User: The target is an archaeal pectin degradation protein: MNVTEWDDPDRIDDLPGGERRVLAATDELMLVHYSLEAGAEGEPHAHDETTQATFVIEGALELRGERSRTLEAGDSYVVPPGTVHGVRALEPCRVIDAFTPPLGAYTSE

The starting antibody Fv, numbered sequentially along each chain, is: VH: EVQLVESGGGLVQPGRSLRLSCTASGFTFSFPIFSWVRQAPGKGLEWVAEIDYKNNEYHTEYAESVKGRFTISRDDSKSIVYLQMNSLRTEDTALYYCTRAGHDGKPGGFYYSHTMAVWGKGTTVTVSS VL: DIQMTQSPSSVSASVGDRVTITCRASQSVGRRFNWYQQKPGKAPKLLIYAAKFLASGVPSRFSGSGSGTDFTLTISSLQPEDFASYFCQQFYSFPLTFGGGTKVEME

The predicted pose of the binder on its target:
Amino acid sequence: MNVTEWDDPDRIDDLPGGERRVLAATDELMLVHYSLEAGAEGEPHAHDETTQATFVIEGALELRGERSRTLEAGDSYVVPPGTVHGVRALEPCRVIDAFTPPLGAYTSE
Amino acid sequence: EVQLVESGGGLVQPGRSLRLSCTASGFTFSFPIFSWVRQAPGKGLEWVAEIDYKNNEYHTEYAESVKGRFTISRDDSKSIVYLQMNSLRTEDTALYYCTRAGHDGKPGGFYYSHTMAVWGKGTTVTVSS
Amino acid sequence: DIQMTQSPSSVSASVGDRVTITCRASQSVGRRFNWYQQKPGKAPKLLIYAAKFLASGVPSRFSGSGSGTDFTLTISSLQPEDFASYFCQQFYSFPLTFGGGTKVEME
């Protein structure tokens, strides 16, 4: 059982318009928190092997991809491998992503 | 390959109209903010207008100097951005660039919406008697 | 409108020199701030976004710093291809505004 306290994350990355906080992780699953300013965008992309689930804690987040949709606090979505997706924060947002398997670029090695 | 190609510039008399076109290719057209930026001969850069995408109701913003005279629009089915320029003045003489917001074409990067990452080569508008 | 004041308006420098360009906003823009490079006869090219992040393909000799009202672009060791004009831009509020430009030219 891996427990990660908020003040002791695995990794923090400064982003243009936000912050990525890598939280609890195993070889099979990873949790990541995003804090995004209004107008921050994640460029559309796809993951080769990873399923991504996303939960909006706070704010309004636009999901962009084959279909576009605005999500609010409490909304969620799942992106299977190979599916193109991107996001735009329409207002300040807090978002949790779960990745299975974990994204190698976010792992601390 | 990401490209923006402007056209429709030319020599016109004051008070006349022109429509500029910006044809986009190599990326998903329906997501980015597009802008027009102009540069008068020997001068710096001036932002002219922007248009957001469908899910933000194609929201537009304009520089005060062109408000009421210029209209930015987009046709997502043709991948074209337009700038309708009415009541042209000599001070509108410039090279007009089409720009796209975003990271410089790299998937998965983060950026602010108004980062002008992709530029066309521009089209020249000359307003002279 | 937020006015962007660049200084100097031009600088003469030699290959290998350290060059520093500053840009001041008339009010705080946070980090909603970009730098662009424009070579003669060419379109502008994004150089640095969100004050400090290098655009794809930009060499590490370029760096940006600052937040709020005072911003700096530094070229640590000038190369021949760096002779160009440099423009700052804010996007905190409409209208989006550029600085007047800084021309870096060969001494």

Model: All structures and binding effects here are predictions, not measurements.

User: What happens with VH aspartate 52 to glutamate and VL phenylalanine 53 to arginine?

Model: VH Asp52 forms a salt bridge with target Arg88, and VL Phe53 rests on target Asp14, Leu15 and Pro16. The pair is expected to hurt badly. No reliable pose emerges, so contacts cannot explain why.

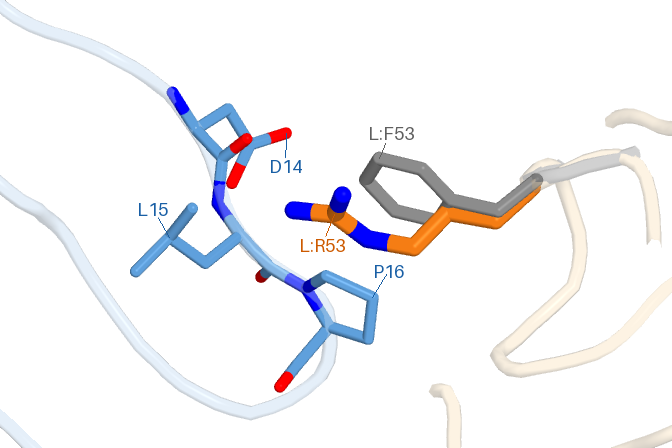
VL phenylalanine 53 to arginine, overlaid on the parent's pose, with the old side chain gray, the new orange, and target Asp14, Leu15 and Pro16 blue. In every panel, a dashed line is a polar contact in that particular model; the text follows the consensus of the predictions, so the two can differ.

User: And VH histidine 103 to proline with lysine 106 to glutamate?

Model: His103 lies against target Glu43, which Lys106 only grazes. This mutant is expected to help and becomes the parent. Both new residues merely brush Glu43, so the contacts leave the gain unexplained, though proline may stiffen the loop.

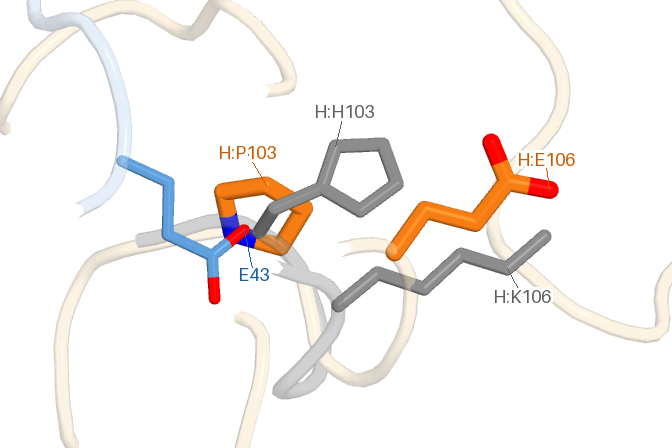
VH histidine 103 to proline and lysine 106 to glutamate, beside target Glu43.

User: What about VH asparagine 56 to histidine and VL phenylalanine 53 to tyrosine?

Model: VH Asn56 has no lasting contact, while VL Phe53 covers target residues 14 to 16. Together the substitutions are expected to hurt. His56 gains hydrogen bonds to target Glu62 and Arg88, and Tyr53 gains one to target Asp14, none of which accounts for the setback.

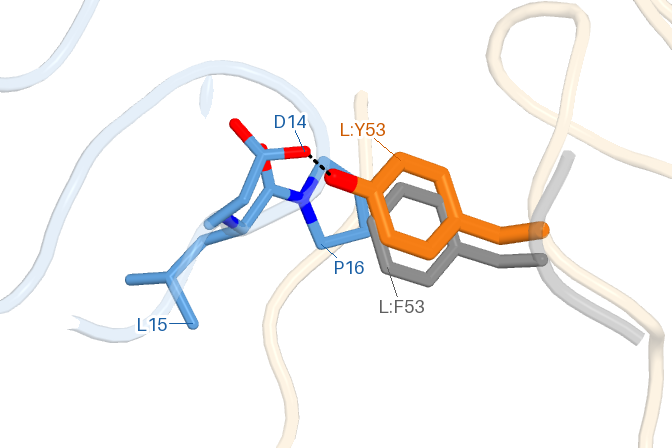
VL phenylalanine 53 to tyrosine, with target Asp14, Leu15 and Pro16.

User: How do VH phenylalanine 110 to tyrosine and VL arginine 31 to leucine fare?

Model: VH Phe110 nestles among target Leu15, Tyr34, Leu36, Glu41 and Gly42. VL Arg31 pairs with target Asp14 and bonds to the Leu15 backbone. The mutant is expected to hurt greatly. Tyr110 keeps the same neighbours, but Leu31 disengages. The lost salt bridge or a hydroxyl in a greasy pocket could be responsible.

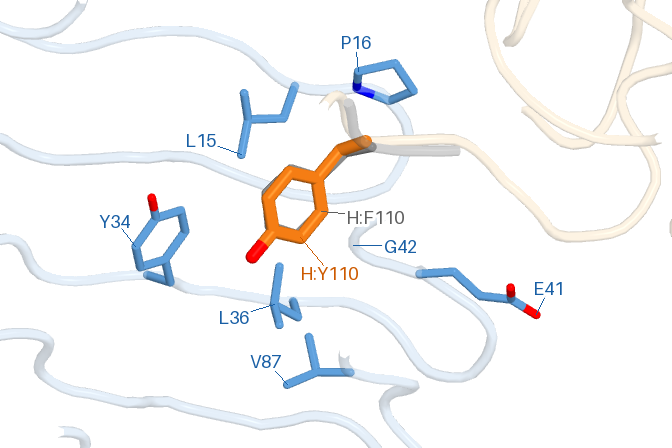
VH phenylalanine 110 to tyrosine, among target Leu15, Tyr34 and Leu36.

User: What of VH tyrosine 53 to serine, VH phenylalanine 110 to leucine and VL arginine 32 to tyrosine?

Model: VH Tyr53 contacts target Glu62, Arg64 and Arg88, and Phe110 occupies the pocket. VL Arg32 holds target Glu37 and the Ala38 backbone. Replacing them is expected to hurt. Ser53 hardly reaches the target, Leu110 gains target Pro16 but loses Tyr34 and Gly42, and Tyr32 keeps only the backbone bond. Smaller VH side chains and a missing charge pair plausibly share the cost.

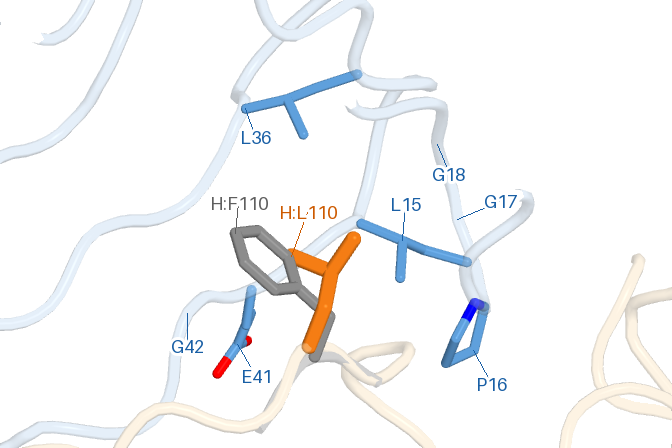
VH phenylalanine 110 to leucine, near target Leu15, Pro16 and Leu36.

User: And in VH, isoleucine 33 to arginine, aspartate 52 to glutamate and tyrosine 112 to leucine?

Model: Ile33 skims target Arg88, Asp52 pairs with it, and Tyr112 lies on target Gly17 and hydrogen-bonds to Glu37. These are expected to hurt. Arg33 pairs with target Glu41 but sits close to Arg88, Glu52 makes no stable contact, and Leu112 loses Glu37. Repulsion between the arginines may compound those losses.

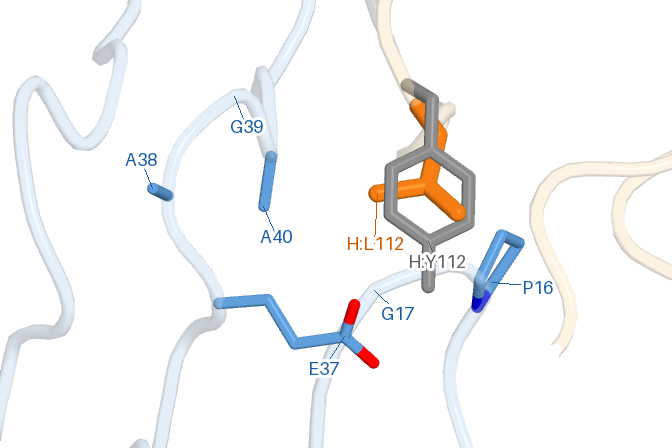
VH tyrosine 112 to leucine, with target Gly17, Glu37 and Ala40.

User: What about VH asparagine 56 to histidine with phenylalanine 110 to tryptophan?

Model: Asn56 has no regular partner, and Phe110 sits by target Leu15, Tyr34 and Leu36. The combination is expected to help, and both carry forward. Trp110 keeps the pocket contacts and adds target Pro16 and Val87, while His56 reaches target Glu62, Arg88 and Leu90. The larger ring probably fills the pocket better, though its effect is not isolated.

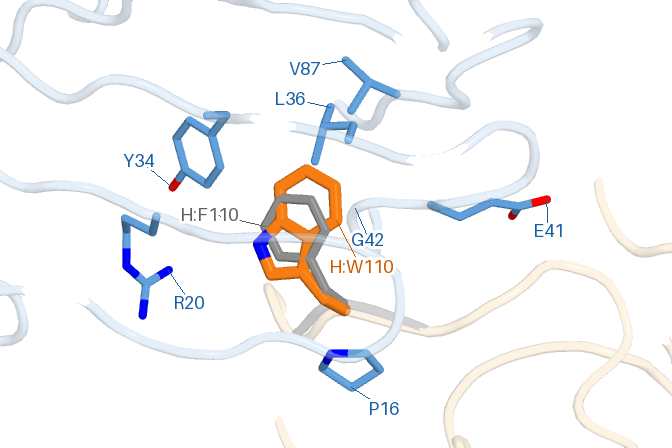
VH phenylalanine 110 to tryptophan, among target Pro16, Tyr34, Leu36 and Val87.

User: What follows from VH glycine 105 to proline, glutamate 106 to tyrosine and serine 113 to aspartate?

Model: The first two graze target Glu43, while Ser113 hydrogen-bonds to target Gly39 and Glu41. This set is expected to hurt severely. Pro105 and Tyr106 remain peripheral. Asp113 gains a salt bridge to target Arg88 but puts a negative charge beside Glu41, which may outweigh it. Proline could also distort the loop.

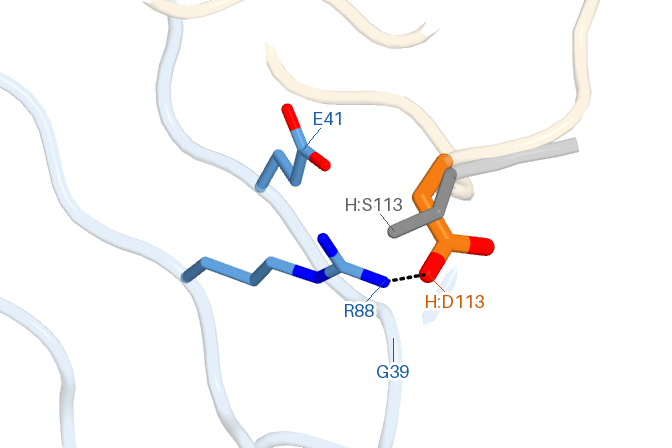
VH serine 113 to aspartate, with target Gly39, Glu41 and Arg88.

User: And VH tyrosine 53 to phenylalanine, proline 103 to alanine and glycine 109 to isoleucine?

Model: Tyr53 hydrogen-bonds to target Glu62, Pro103 brushes target Glu43, and Gly109 bonds to that residue's backbone. The mutant is expected to hurt. Ala103 and Ile109 preserve those contacts, while Phe53 still packs but lacks the bonding hydroxyl. That loss or altered loop geometry may be the cause.

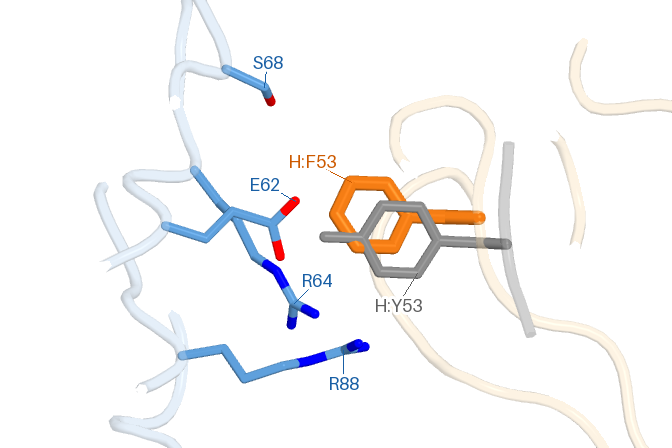
VH tyrosine 53 to phenylalanine, beside target Glu62, Arg64 and Arg88.

User: How about VH isoleucine 33 to arginine with serine 113 to lysine?

Model: Ile33 is at the edge of target Arg88, and Ser113 bonds to target Gly39 and Glu41. Changing both is expected to hurt greatly. The pose is too uncertain to read, although two long, positive side chains near Arg88 could crowd and repel it.

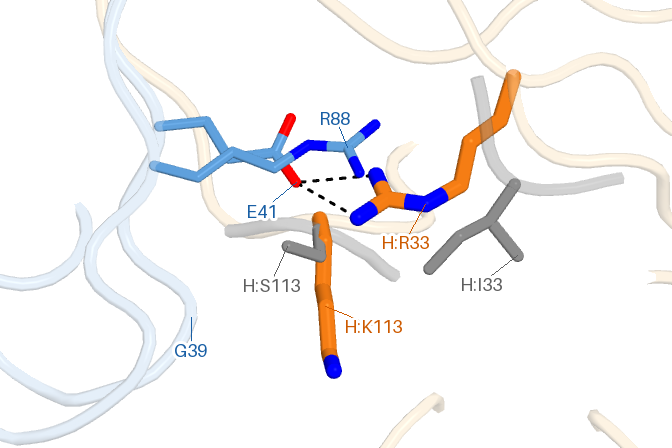
VH serine 113 to lysine and isoleucine 33 to arginine, with target Gly39, Glu41 and Arg88.

User: What about VH glycines 108 and 109 to asparagine, plus VL arginine 32 to phenylalanine?

Model: Gly108 skims target residues 43 to 45, Gly109 bonds to target Glu43, and Arg32 pairs with target Glu37. These substitutions are expected to hurt badly, leaving no dependable pose. The loop may need glycine's flexibility, and phenylalanine cannot form a salt bridge.

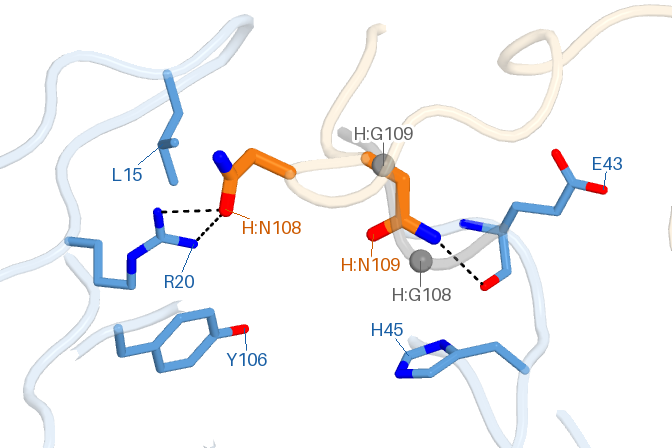
VH glycines 108 and 109 to asparagine, near target Arg20, Glu43 and His45.

User: And VH phenylalanine 31 to leucine, VH aspartate 52 to glutamate and VL phenylalanine 53 to tyrosine?

Model: Phe31 leans on target Arg64, Asp52 pairs with target Arg88, and Phe53 covers target residues 14 to 16. This mutant is expected to help and becomes the parent. Leu31 bonds to Arg64 through its backbone, Glu52 keeps the salt bridge, and VL Tyr53 bonds to both the side chain and backbone of target Asp14. The added hydrogen bonds may explain the gain, but the latter two substitutions also appear in poorer mutants, so context seems to matter.

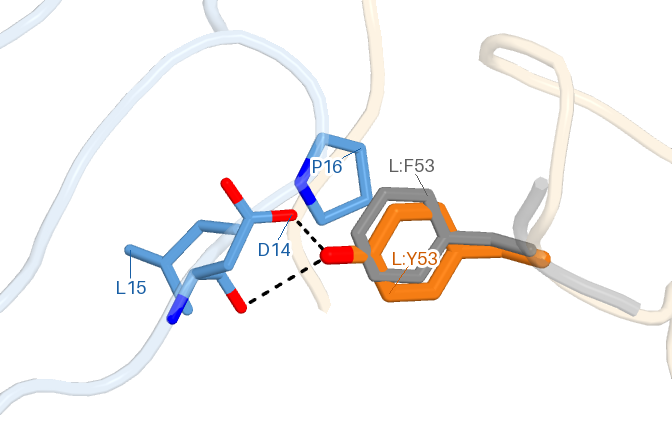
VL phenylalanine 53 to tyrosine, against target Asp14, Leu15 and Pro16.

User: What of VH isoleucine 33 to arginine, VH tyrosine 112 to leucine and VL arginine 32 to phenylalanine?

Model: Ile33 grazes target Arg88, while Tyr112 and Arg32 both grip target Glu37. The trio is expected to hurt severely. Both bonds to Glu37 vanish, and Arg33 again reaches target Glu41 while nearing Arg88. Lost polar contacts and repulsion probably combine.

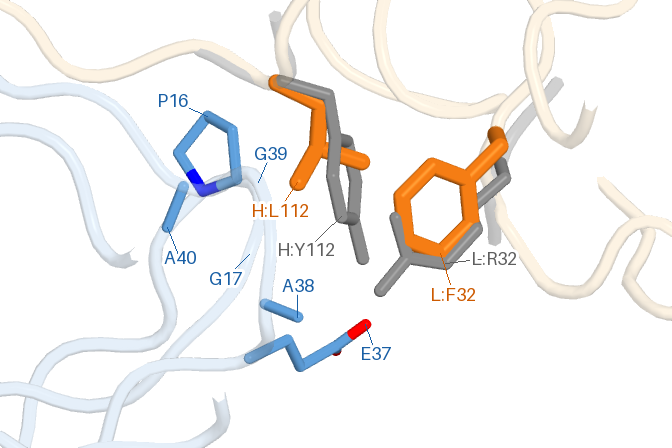
VH tyrosine 112 to leucine and VL arginine 32 to phenylalanine, around target Gly17, Glu37 and Ala38.

User: How do VH lysine 54 to glutamate and VL arginine 32 to phenylalanine compare?

Model: Lys54 has no persistent contact, whereas Arg32 holds target Glu37 and Ala38. The pair is expected to hurt greatly. Without a trustworthy pose, the missing salt bridge is only a suspect, as is the charge reversal at VH 54.

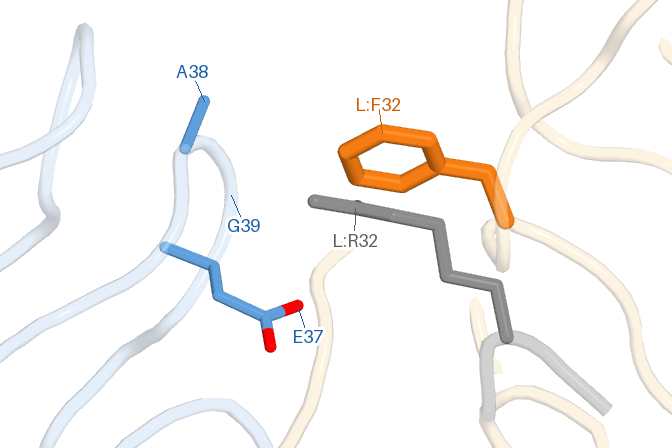
VL arginine 32 to phenylalanine, with target Glu37, Ala38 and Gly39.

User: And VH tyrosine 112 to leucine, VH serine 113 to lysine and VL arginine 32 to phenylalanine?

Model: Tyr112 and Arg32 share target Glu37, and Ser113 bonds to target Gly39, Glu41 and Arg88. Replacing them is expected to hurt badly. The Glu37 bonds disappear, and Lys113 keeps its backbone bond but loses serine's side-chain bonds and brings positive charge near Arg88. Each could contribute.

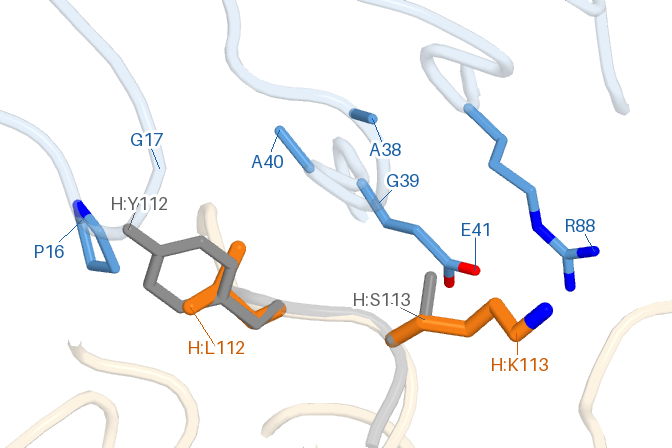
VH serine 113 to lysine and tyrosine 112 to leucine, near target Gly39, Glu41 and Arg88.

User: Which design comes out best?

Model: The one carrying VH Leu31, Glu52, His56, Pro103, Glu106 and Trp110 with VL Tyr53. It is predicted to be far better than the start, with moderate confidence in its interface: VH: EVQLVESGGGLVQPGRSLRLSCTASGFTFSLPIFSWVRQAPGKGLEWVAEIEYKNHEYHTEYAESVKGRFTISRDDSKSIVYLQMNSLRTEDTALYYCTRAGPDGEPGGWYYSHTMAVWGKGTTVTVSS VL: DIQMTQSPSSVSASVGDRVTITCRASQSVGRRFNWYQQKPGKAPKLLIYAAKYLASGVPSRFSGSGSGTDFTLTISSLQPEDFASYFCQQFYSFPLTFGGGTKVEME

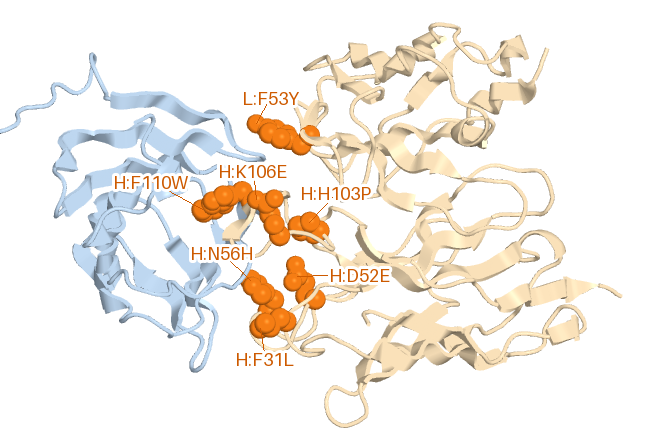
The final complex, with the target pale blue, the binder pale orange and substituted side chains as orange spheres.

User: What does this target want from a binder?

Model: The predictions favor a VH loop, residues 108 to 113, whose backbone pairs with target Gly39, Glu41 and Glu43. It works best with glycines at 108 and 109, a large aromatic tryptophan at 110, tyrosines at 111 and 112, and a small, neutral serine at 113.

On one flank, they favor VL Arg31, Lys52 and an aromatic residue at 53 around target Asp14, with VL Arg32 facing target Glu37. On the other, they favor an acid at VH 52 and tyrosine at VH 53 for target Arg88 and Glu62.

They disfavor arginine at VH 33, either charge at VH 113, and removing the partners of target Glu37. Every mutant combines substitutions, so these preferences for individual positions remain inferences.